Biochemist: The target is a DNA-binding transcriptional regulator with an XRE-family HTH domain, from Micrococcales.

Target sequence: MPNRLAFRANALRDAREKAGLTQTQLARLIGVAGGERVSRWELGSSTPRAATIGKLAKALGIRVVDLLDGVDGAADLRLLRLEAGYDSRETARRAHLAAATYIRWEAGAFRKMPHDADLTPLASVLGVRLAELKEALEVSRSRRESAD

Starting minibinder: SMTKEERKEELIEELLSLFKENFAQIMALQEAKSKESTPDIDEALIEKRQMNEDIFKELIKVVKS

The two are predicted to dock like this:
Amino acid sequence: MPNRLAFRANALRDAREKAGLTQTQLARLIGVAGGERVSRWELGSSTPRAATIGKLAKALGIRVVDLLDGVDGAADLRLLRLEAGYDSRETARRAHLAAATYIRWEAGAFRKMPHDADLTPLASVLGVRLAELKEALEVSRSRRESAD
Amino acid sequence: SMTKEERKEELIEELLSLFKENFAQIMALQEAKSKESTPDIDEALIEKRQMNEDIFKELIKVVKS
Repeated sequence: MPNRLAFRANALRDAREKAGLTQTQLARLIGVAGGERVSRWELGSSTPRAATIGKLAKALGIRVVDLLDGVDGAADLRLLRLEAGYDSRETARRAHLAAATYIRWEAGAFRKMPHDADLTPLASVLGVRLAELKEALEVSRSRRESAD
Repeated sequence: SMTKEERKEELIEELLSLFKENFAQIMALQEAKSKESTPDIDEALIEKRQMNEDIFKELIKVVKS
């Protein structure tokens, strides 16, 4: 799976300890059951899903990129969504897009750039300028083309 | 520029590719679950299956269009 971002288990532990939080306290702040889930994430034996990474970053006062490895240069659409803290289905719903349309865009599975009228609601949901969203879409498309 | 039929076939190919990619991820998660079941694996499975449900619904709409 080319262009996959990897979760940085040690960065999570370091940020939590710096914040003075126990694993159980962090779990409570992000609404997950028990510190055992946080313990597994910090040991690398389990990986939090994307929406949870966003919640962790917010709770710890850090950026999503601080918890990810392999972030190179410009942001892709997935990174913009992670920073906004929505899962894929919620992002599509808020942007008035079919779920499969958003899934395709984030995967870079599109030939023509979407029209500005379709992109404007998504830019608002993600909290970015339209130009920034277009750049992220191009990064997503380029990364998919490179994997072929 | 592409015809309507060519765009339709392109979209079908892209949706099928994504469906297959997600299916492979579901199989890998099921294998991981057989070794150690965790809430994170369960949540990932739900999410990937929902993605494939959404992709399949769109695929049917495109085929029928």

Every structure and binding outcome here is predicted, and none is measured.

The first design is p.Gln25Gly, in the binder's first helix, where the glutamine only grazes target Met1. Does it gain or lose affinity compared with the start?

Structural biologist: It loses a great deal of predicted affinity and has no reliable docking pose. So faint a contact doesn't explain that, though glycine's flexibility may unsettle the helix. The starting design remains the running best.

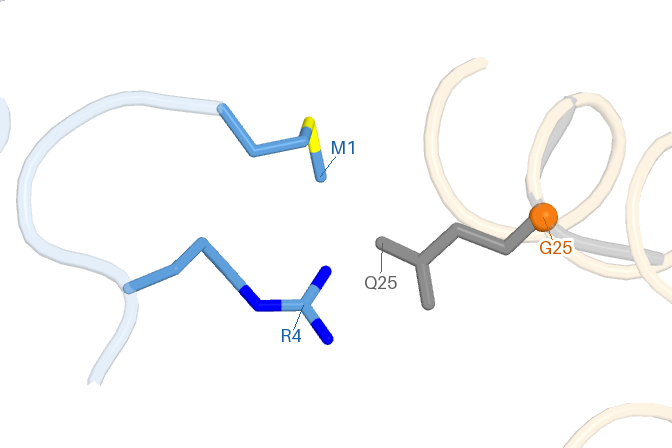
Close-up of p.Gln25Gly near target Met1 and Arg4, designs superimposed, with the old side chain gray, the new one orange and target residues blue. The close-ups each come from a single predicted structure, whose polar contacts are dashed; the text counts only contacts that most of the models share.

Biochemist: In the binder's second helix, Glu47 just brushes target Arg49. How would you characterise p.Glu47Tyr?

Structural biologist: Predicted binding is badly impaired, and the binder's placement becomes uncertain. The old contact is marginal, but replacing a negative charge with a bulky ring may sacrifice a longer-range attraction to the arginine.

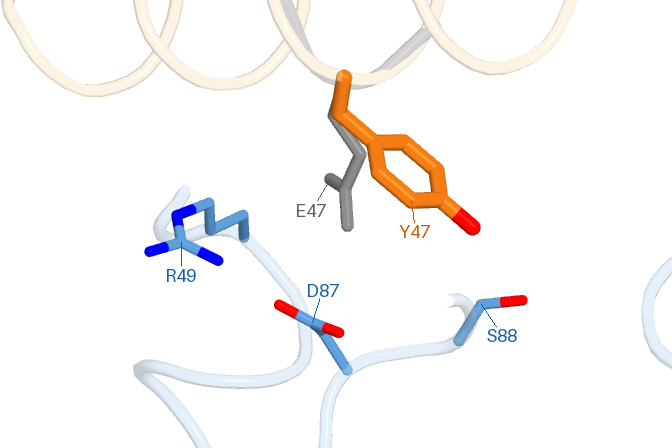
Close-up of p.Glu47Tyr with target Arg49, Asp87 and Ser88, designs superimposed.

Biochemist: On the same helix, Glu43 forms salt bridges with target Arg37 and Arg49. Is p.Glu43Lys a good or bad idea?

Structural biologist: A bad idea; modelled binding drops steeply. The binder adopts a different pose, in which the lysine has no lasting target contact. Both arginines probably repel a positive charge where they attracted a negative one.

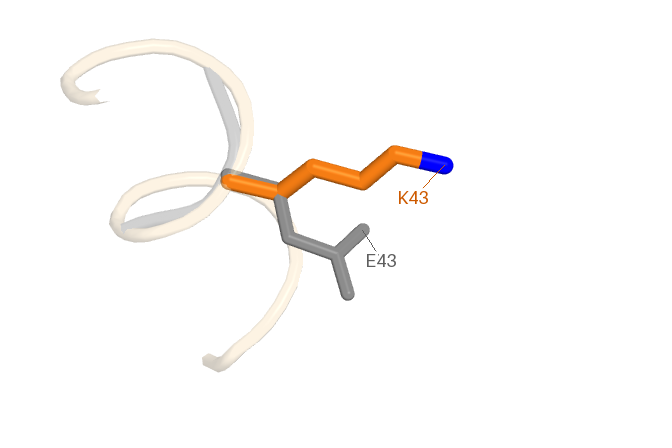
Close-up of p.Glu43Lys, designs superimposed, with no target residue near enough to draw.

Biochemist: Further along, binder Gln50 rests against target Arg89. Does p.Gln50Glu weaken or strengthen binding?

Structural biologist: It strengthens predicted binding. Glu50 keeps the packing and adds a salt bridge to Arg89, and binder Glu53 gains one to that arginine too. Glutamate has nearly the shape of glutamine, so the benefit likely comes from the added charge. This design becomes the running best.

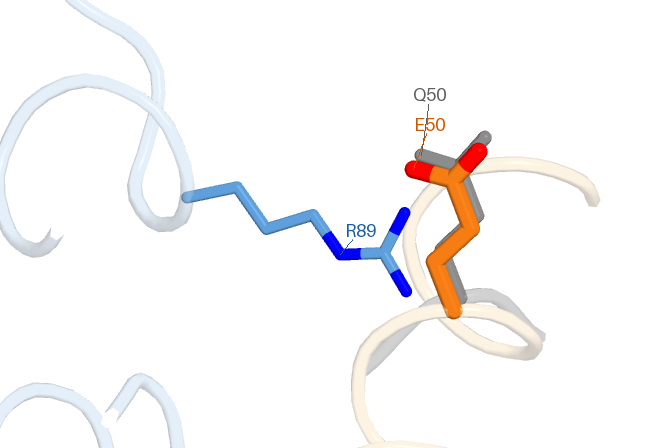
Close-up of p.Gln50Glu with target Arg89.

Biochemist: Asp40, early in the binder's second helix, pairs with target Arg37, hydrogen-bonds to Trp41 and Ser46, and packs against Trp41 and Thr47. Where does p.Asp40Glu stand relative to the running best?

Structural biologist: Far behind it in the predictions. Glu40 holds no consistent target contact, and binder Glu36 loses its salt bridge to target Arg40. The charge is unchanged, which suggests that one extra methylene carries the carboxylate out of register with its partners.

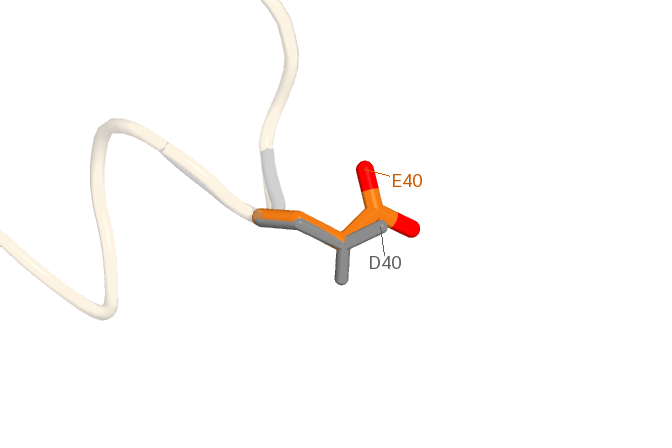
Close-up of p.Asp40Glu, designs superimposed, with no target residue near enough to draw.

Biochemist: In the binder's first helix, Leu15 lies against target Arg104. Does p.Leu15Tyr gain or lose affinity?

Structural biologist: It gains predicted affinity. Tyr15 still packs against Arg104, adds a hydrogen bond to it and reaches target Ala100. The broad ring plausibly covers more of this surface, and aromatics often sit well against arginine. The new running best carries both Glu50 and Tyr15.

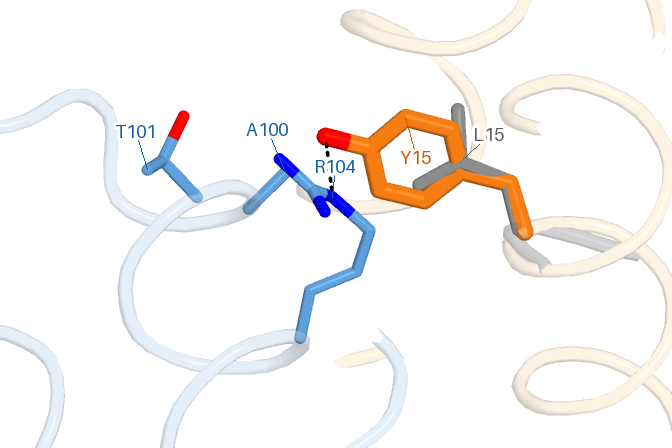
Close-up of p.Leu15Tyr with target Ala100, Thr101 and Arg104.

Biochemist: In that design, binder Glu43 bridges to target Arg37. How would you describe the outcome of p.Glu43Ser?

Structural biologist: Computed binding is severely impaired, with no dependable pose. Serine is short and neutral and cannot supply the salt bridge. Since it introduces no repulsion, the acid itself appears to be valuable here.

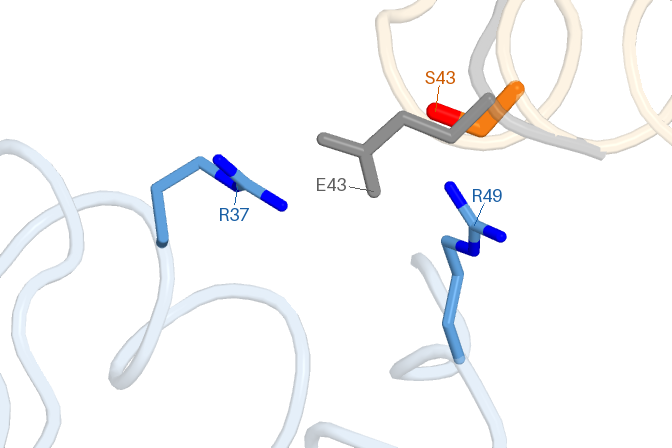
Close-up of p.Glu43Ser with target Arg37 and Arg49.

Biochemist: Leu18, in the binder's first helix, nestles against target Arg104 and Ala109. Good idea or bad idea, p.Leu18Ser?

Structural biologist: Bad idea; expected binding falls sharply, and the docking is no longer trustworthy. A small polar side chain is probably a poor match for the nonpolar patch offered by the alanine and the arginine's hydrocarbon stem.

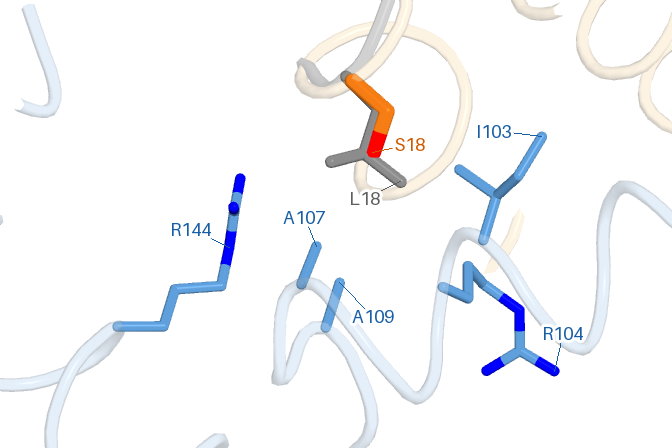
Close-up of p.Leu18Ser with target Arg104, Ala107 and Ala109, designs superimposed.

Biochemist: Late in the binder's second helix, Glu58 touches target Ala100. Does p.Glu58Leu weaken or strengthen binding?

Structural biologist: It greatly weakens predicted binding, and no convincing pose emerges. The contacts don't account for this, since leucine could pack against alanine too. Losing a negative charge near an arginine-rich surface might contribute.

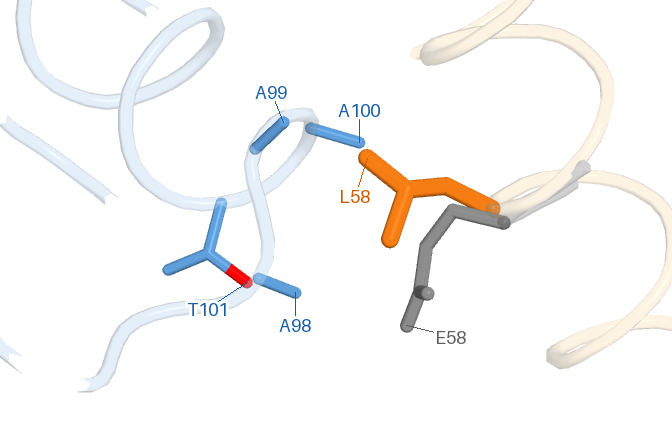
Close-up of p.Glu58Leu with target Ala99, Ala100 and Thr101, designs superimposed.

Biochemist: Binder Tyr15 packs against target Ala100 and Arg104 and hydrogen-bonds to the latter. Where does p.Tyr15Gln place against the running best?

Structural biologist: Behind it in predicted binding. Gln15 still leans on Arg104, but the Ala100 contact and the hydrogen bond disappear, although binder Leu18 picks up target Ala107. Neither glutamine nor leucine reaches Ala100, which supports the idea that the ring's coverage matters.

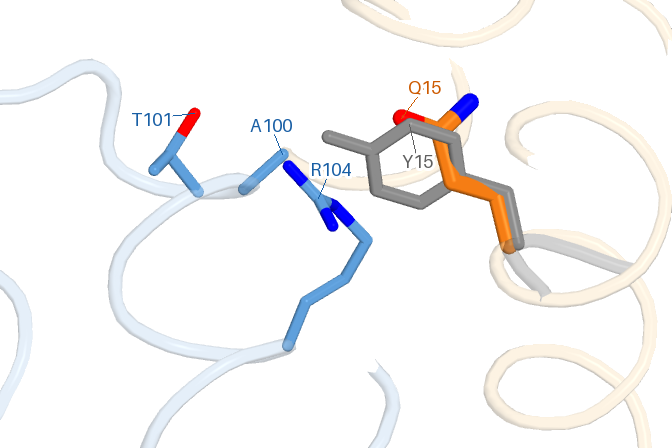
Close-up of p.Tyr15Gln with target Ala100, Thr101 and Arg104.

Biochemist: Take binder Leu18 again, against target Arg104 and Ala109. Does p.Leu18Phe gain or lose affinity?

Structural biologist: It loses heavily in computed affinity, and the binder cannot be placed with confidence. Phenylalanine is nonpolar, so hydrophobicity alone seems insufficient. The rigid ring may be too large for the space.

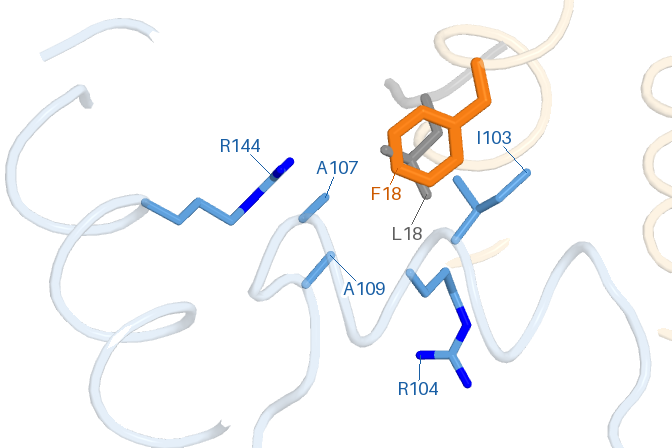
Close-up of p.Leu18Phe with target Arg104, Ala107 and Ala109.

Biochemist: Asp54, in the binder's second helix, makes a salt bridge with target Arg89 and contacts Ala99. How would you characterise p.Asp54Lys?

Structural biologist: Modelled binding is strongly impaired, leaving the pose in doubt. Lysine removes a partner for Arg89 and puts a like charge beside it. That fits the earlier gain from Glu50, as both results suggest this arginine favors acidic neighbours.

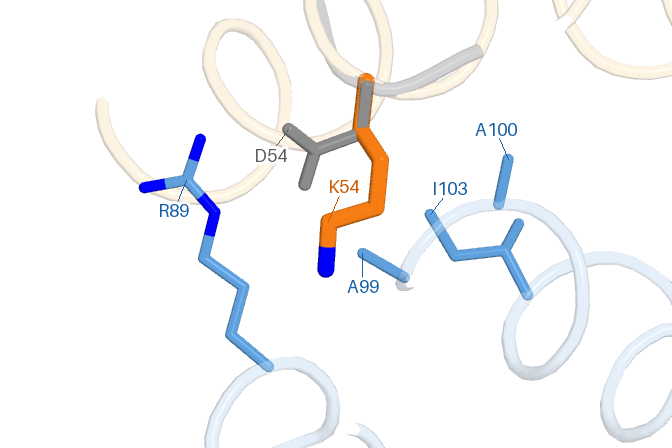
Close-up of p.Asp54Lys with target Arg89, Ala99 and Ile103, designs superimposed.

Biochemist: In the loop between the binder's helices, Glu36 pairs with target Arg40. Is p.Glu36Gly a good or bad idea?

Structural biologist: A bad idea; predicted binding drops, though less than with the swap at Asp54. Gly36 has no persistent target contact. The missing salt bridge is a likely cause, and a floppier loop could add to the cost.

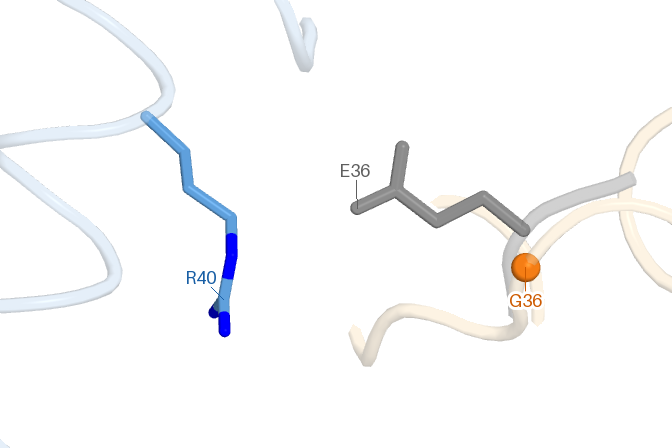
Close-up of p.Glu36Gly with target Arg40.

Biochemist: Back to binder Asp40, with its salt bridge to target Arg37, hydrogen bonds to Trp41 and Ser46, and packing on Trp41 and Thr47. Does p.Asp40Leu weaken or strengthen binding?

Structural biologist: It weakens computed binding by a wide margin. Leu40 only skims target Arg4 and Thr47, while binder Glu36 and Glu43 lose their bridges to target Arg40 and Arg37, respectively. Leucine branches like aspartate but cannot make its polar bonds. Taken with the glutamate result, the site seems to need both the charge and the short reach.

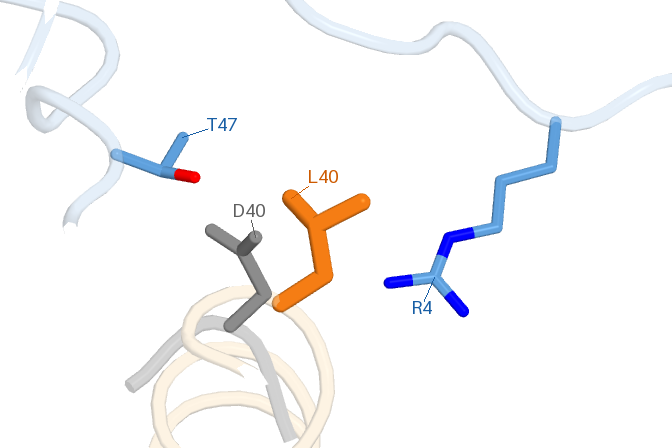
Close-up of p.Asp40Leu with target Arg4 and Thr47, designs superimposed.

Biochemist: Leu11, in the binder's first helix, also sits against target Arg104. Where does p.Leu11Phe stand?

Structural biologist: About level with the running best in the predictions. Phe11 packs against the same arginine and finds no new partner, so there seems to be room for a ring but little benefit. Leu11 stays.

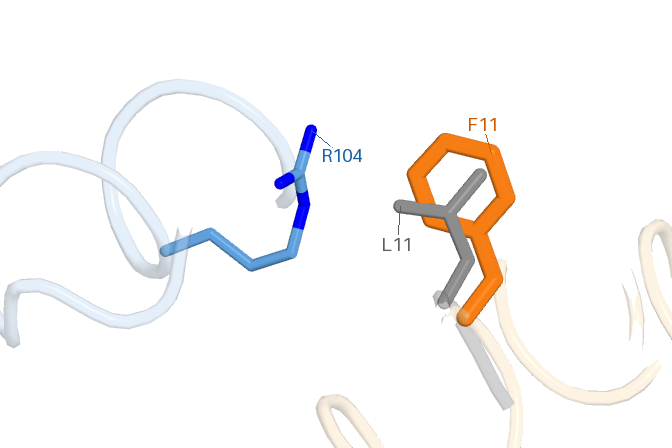
Close-up of p.Leu11Phe with target Arg104.

Biochemist: Binder Leu18 still contacts target Arg104 and Ala109. Does p.Leu18Val gain or lose affinity?

Structural biologist: It gains predicted affinity. Val18 packs against target Ala107 instead. Binder Glu14 gains packing on target Arg104 and Phe110, plus a hydrogen bond to the backbone of Arg111, while binder Tyr15 gives up its hydrogen bond to Arg104. A compact nonpolar side chain may let the helix settle more snugly, which also fits the losses with polar serine and bulky phenylalanine. Val18 joins Glu50 and Tyr15 in the running best.

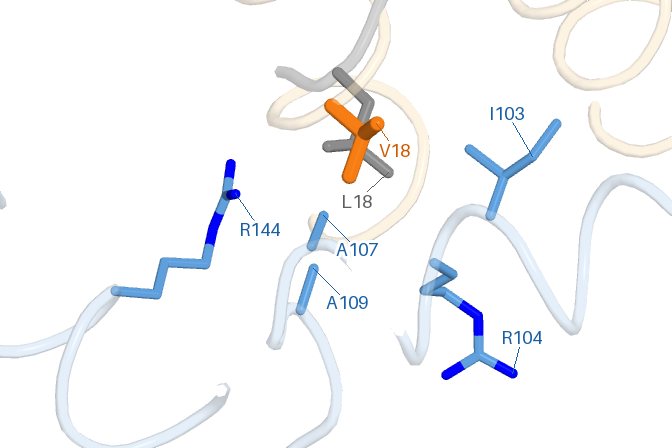
Close-up of p.Leu18Val with target Arg104, Ala107 and Ala109.

Biochemist: Binder Glu43 now bridges to target Arg37 and packs against Arg49. How would you characterise p.Glu43Tyr?

Structural biologist: Predicted binding is impaired. Tyr43 keeps the Arg49 packing but has no bridge to Arg37. Binder Glu47 also loses a salt bridge it had formed with Arg49, although binder Asp40 gains a hydrogen bond to the backbone of target Thr47. The retained packing may be why the loss is milder than with lysine or serine, but all three lack the negative charge.

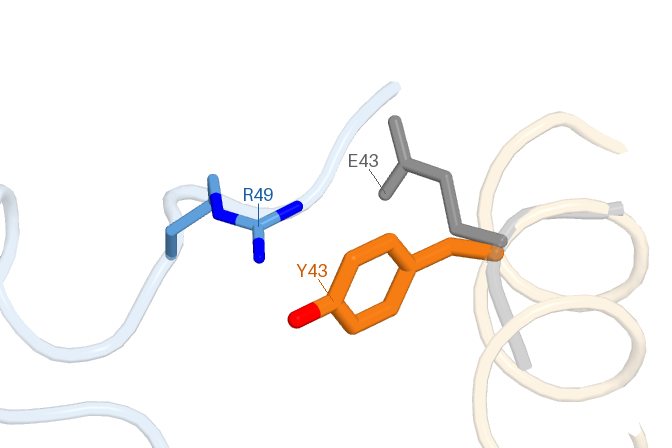
Close-up of p.Glu43Tyr with target Arg49, designs superimposed.

Biochemist: Which design is best overall?

Structural biologist: The one combining p.Gln50Glu, p.Leu15Tyr and p.Leu18Val. Its predicted binding is far better than that of the start, and its interface is modelled with confidence.

Final sequence: SMTKEERKEELIEEYLSVFKENFAQIMALQEAKSKESTPDIDEALIEKREMNEDIFKELIKVVKS

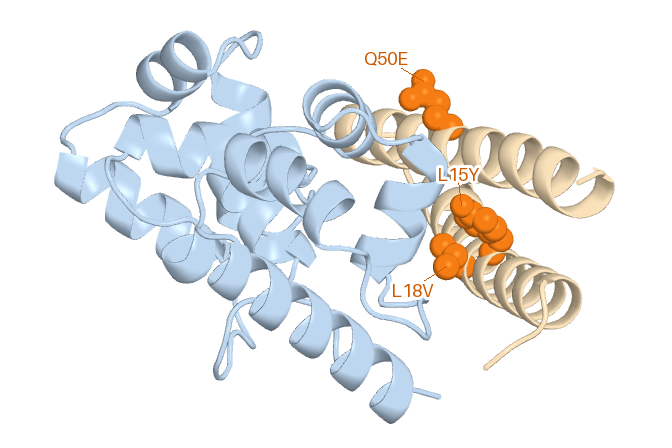
The whole final complex, with the target pale blue, the binder pale orange and the side chains that differ from the start as orange spheres.

Biochemist: So what does this target want from a binder?

Structural biologist: The predictions favor acids facing its arginines. On the binder's second helix, that means a short aspartate at 40 for target Arg37, Trp41 and Ser46, glutamates at 43 and 47 for Arg37 and Arg49, and Glu50 with Asp54 for Arg89. They also favor keeping binder Gln25, Glu36 and Glu58, although the final contacts don't show why.

On the first helix, they favor tyrosine at 15 across target Ala100 and Arg104, and a compact nonpolar valine at 18 against Ala107, while 11 accepts leucine or phenylalanine. Binder Glu10, Glu14 and Glu21 pair with target Arg111, Arg104 and Arg144, respectively, and binder Met51 and Ile55 cover target Ile103, but those positions are untested.

The predictions argue against lysine facing the arginines, neutral replacements for the interface acids, a longer acid at 40, serine or phenylalanine at 18, and glycine at 25 or 36.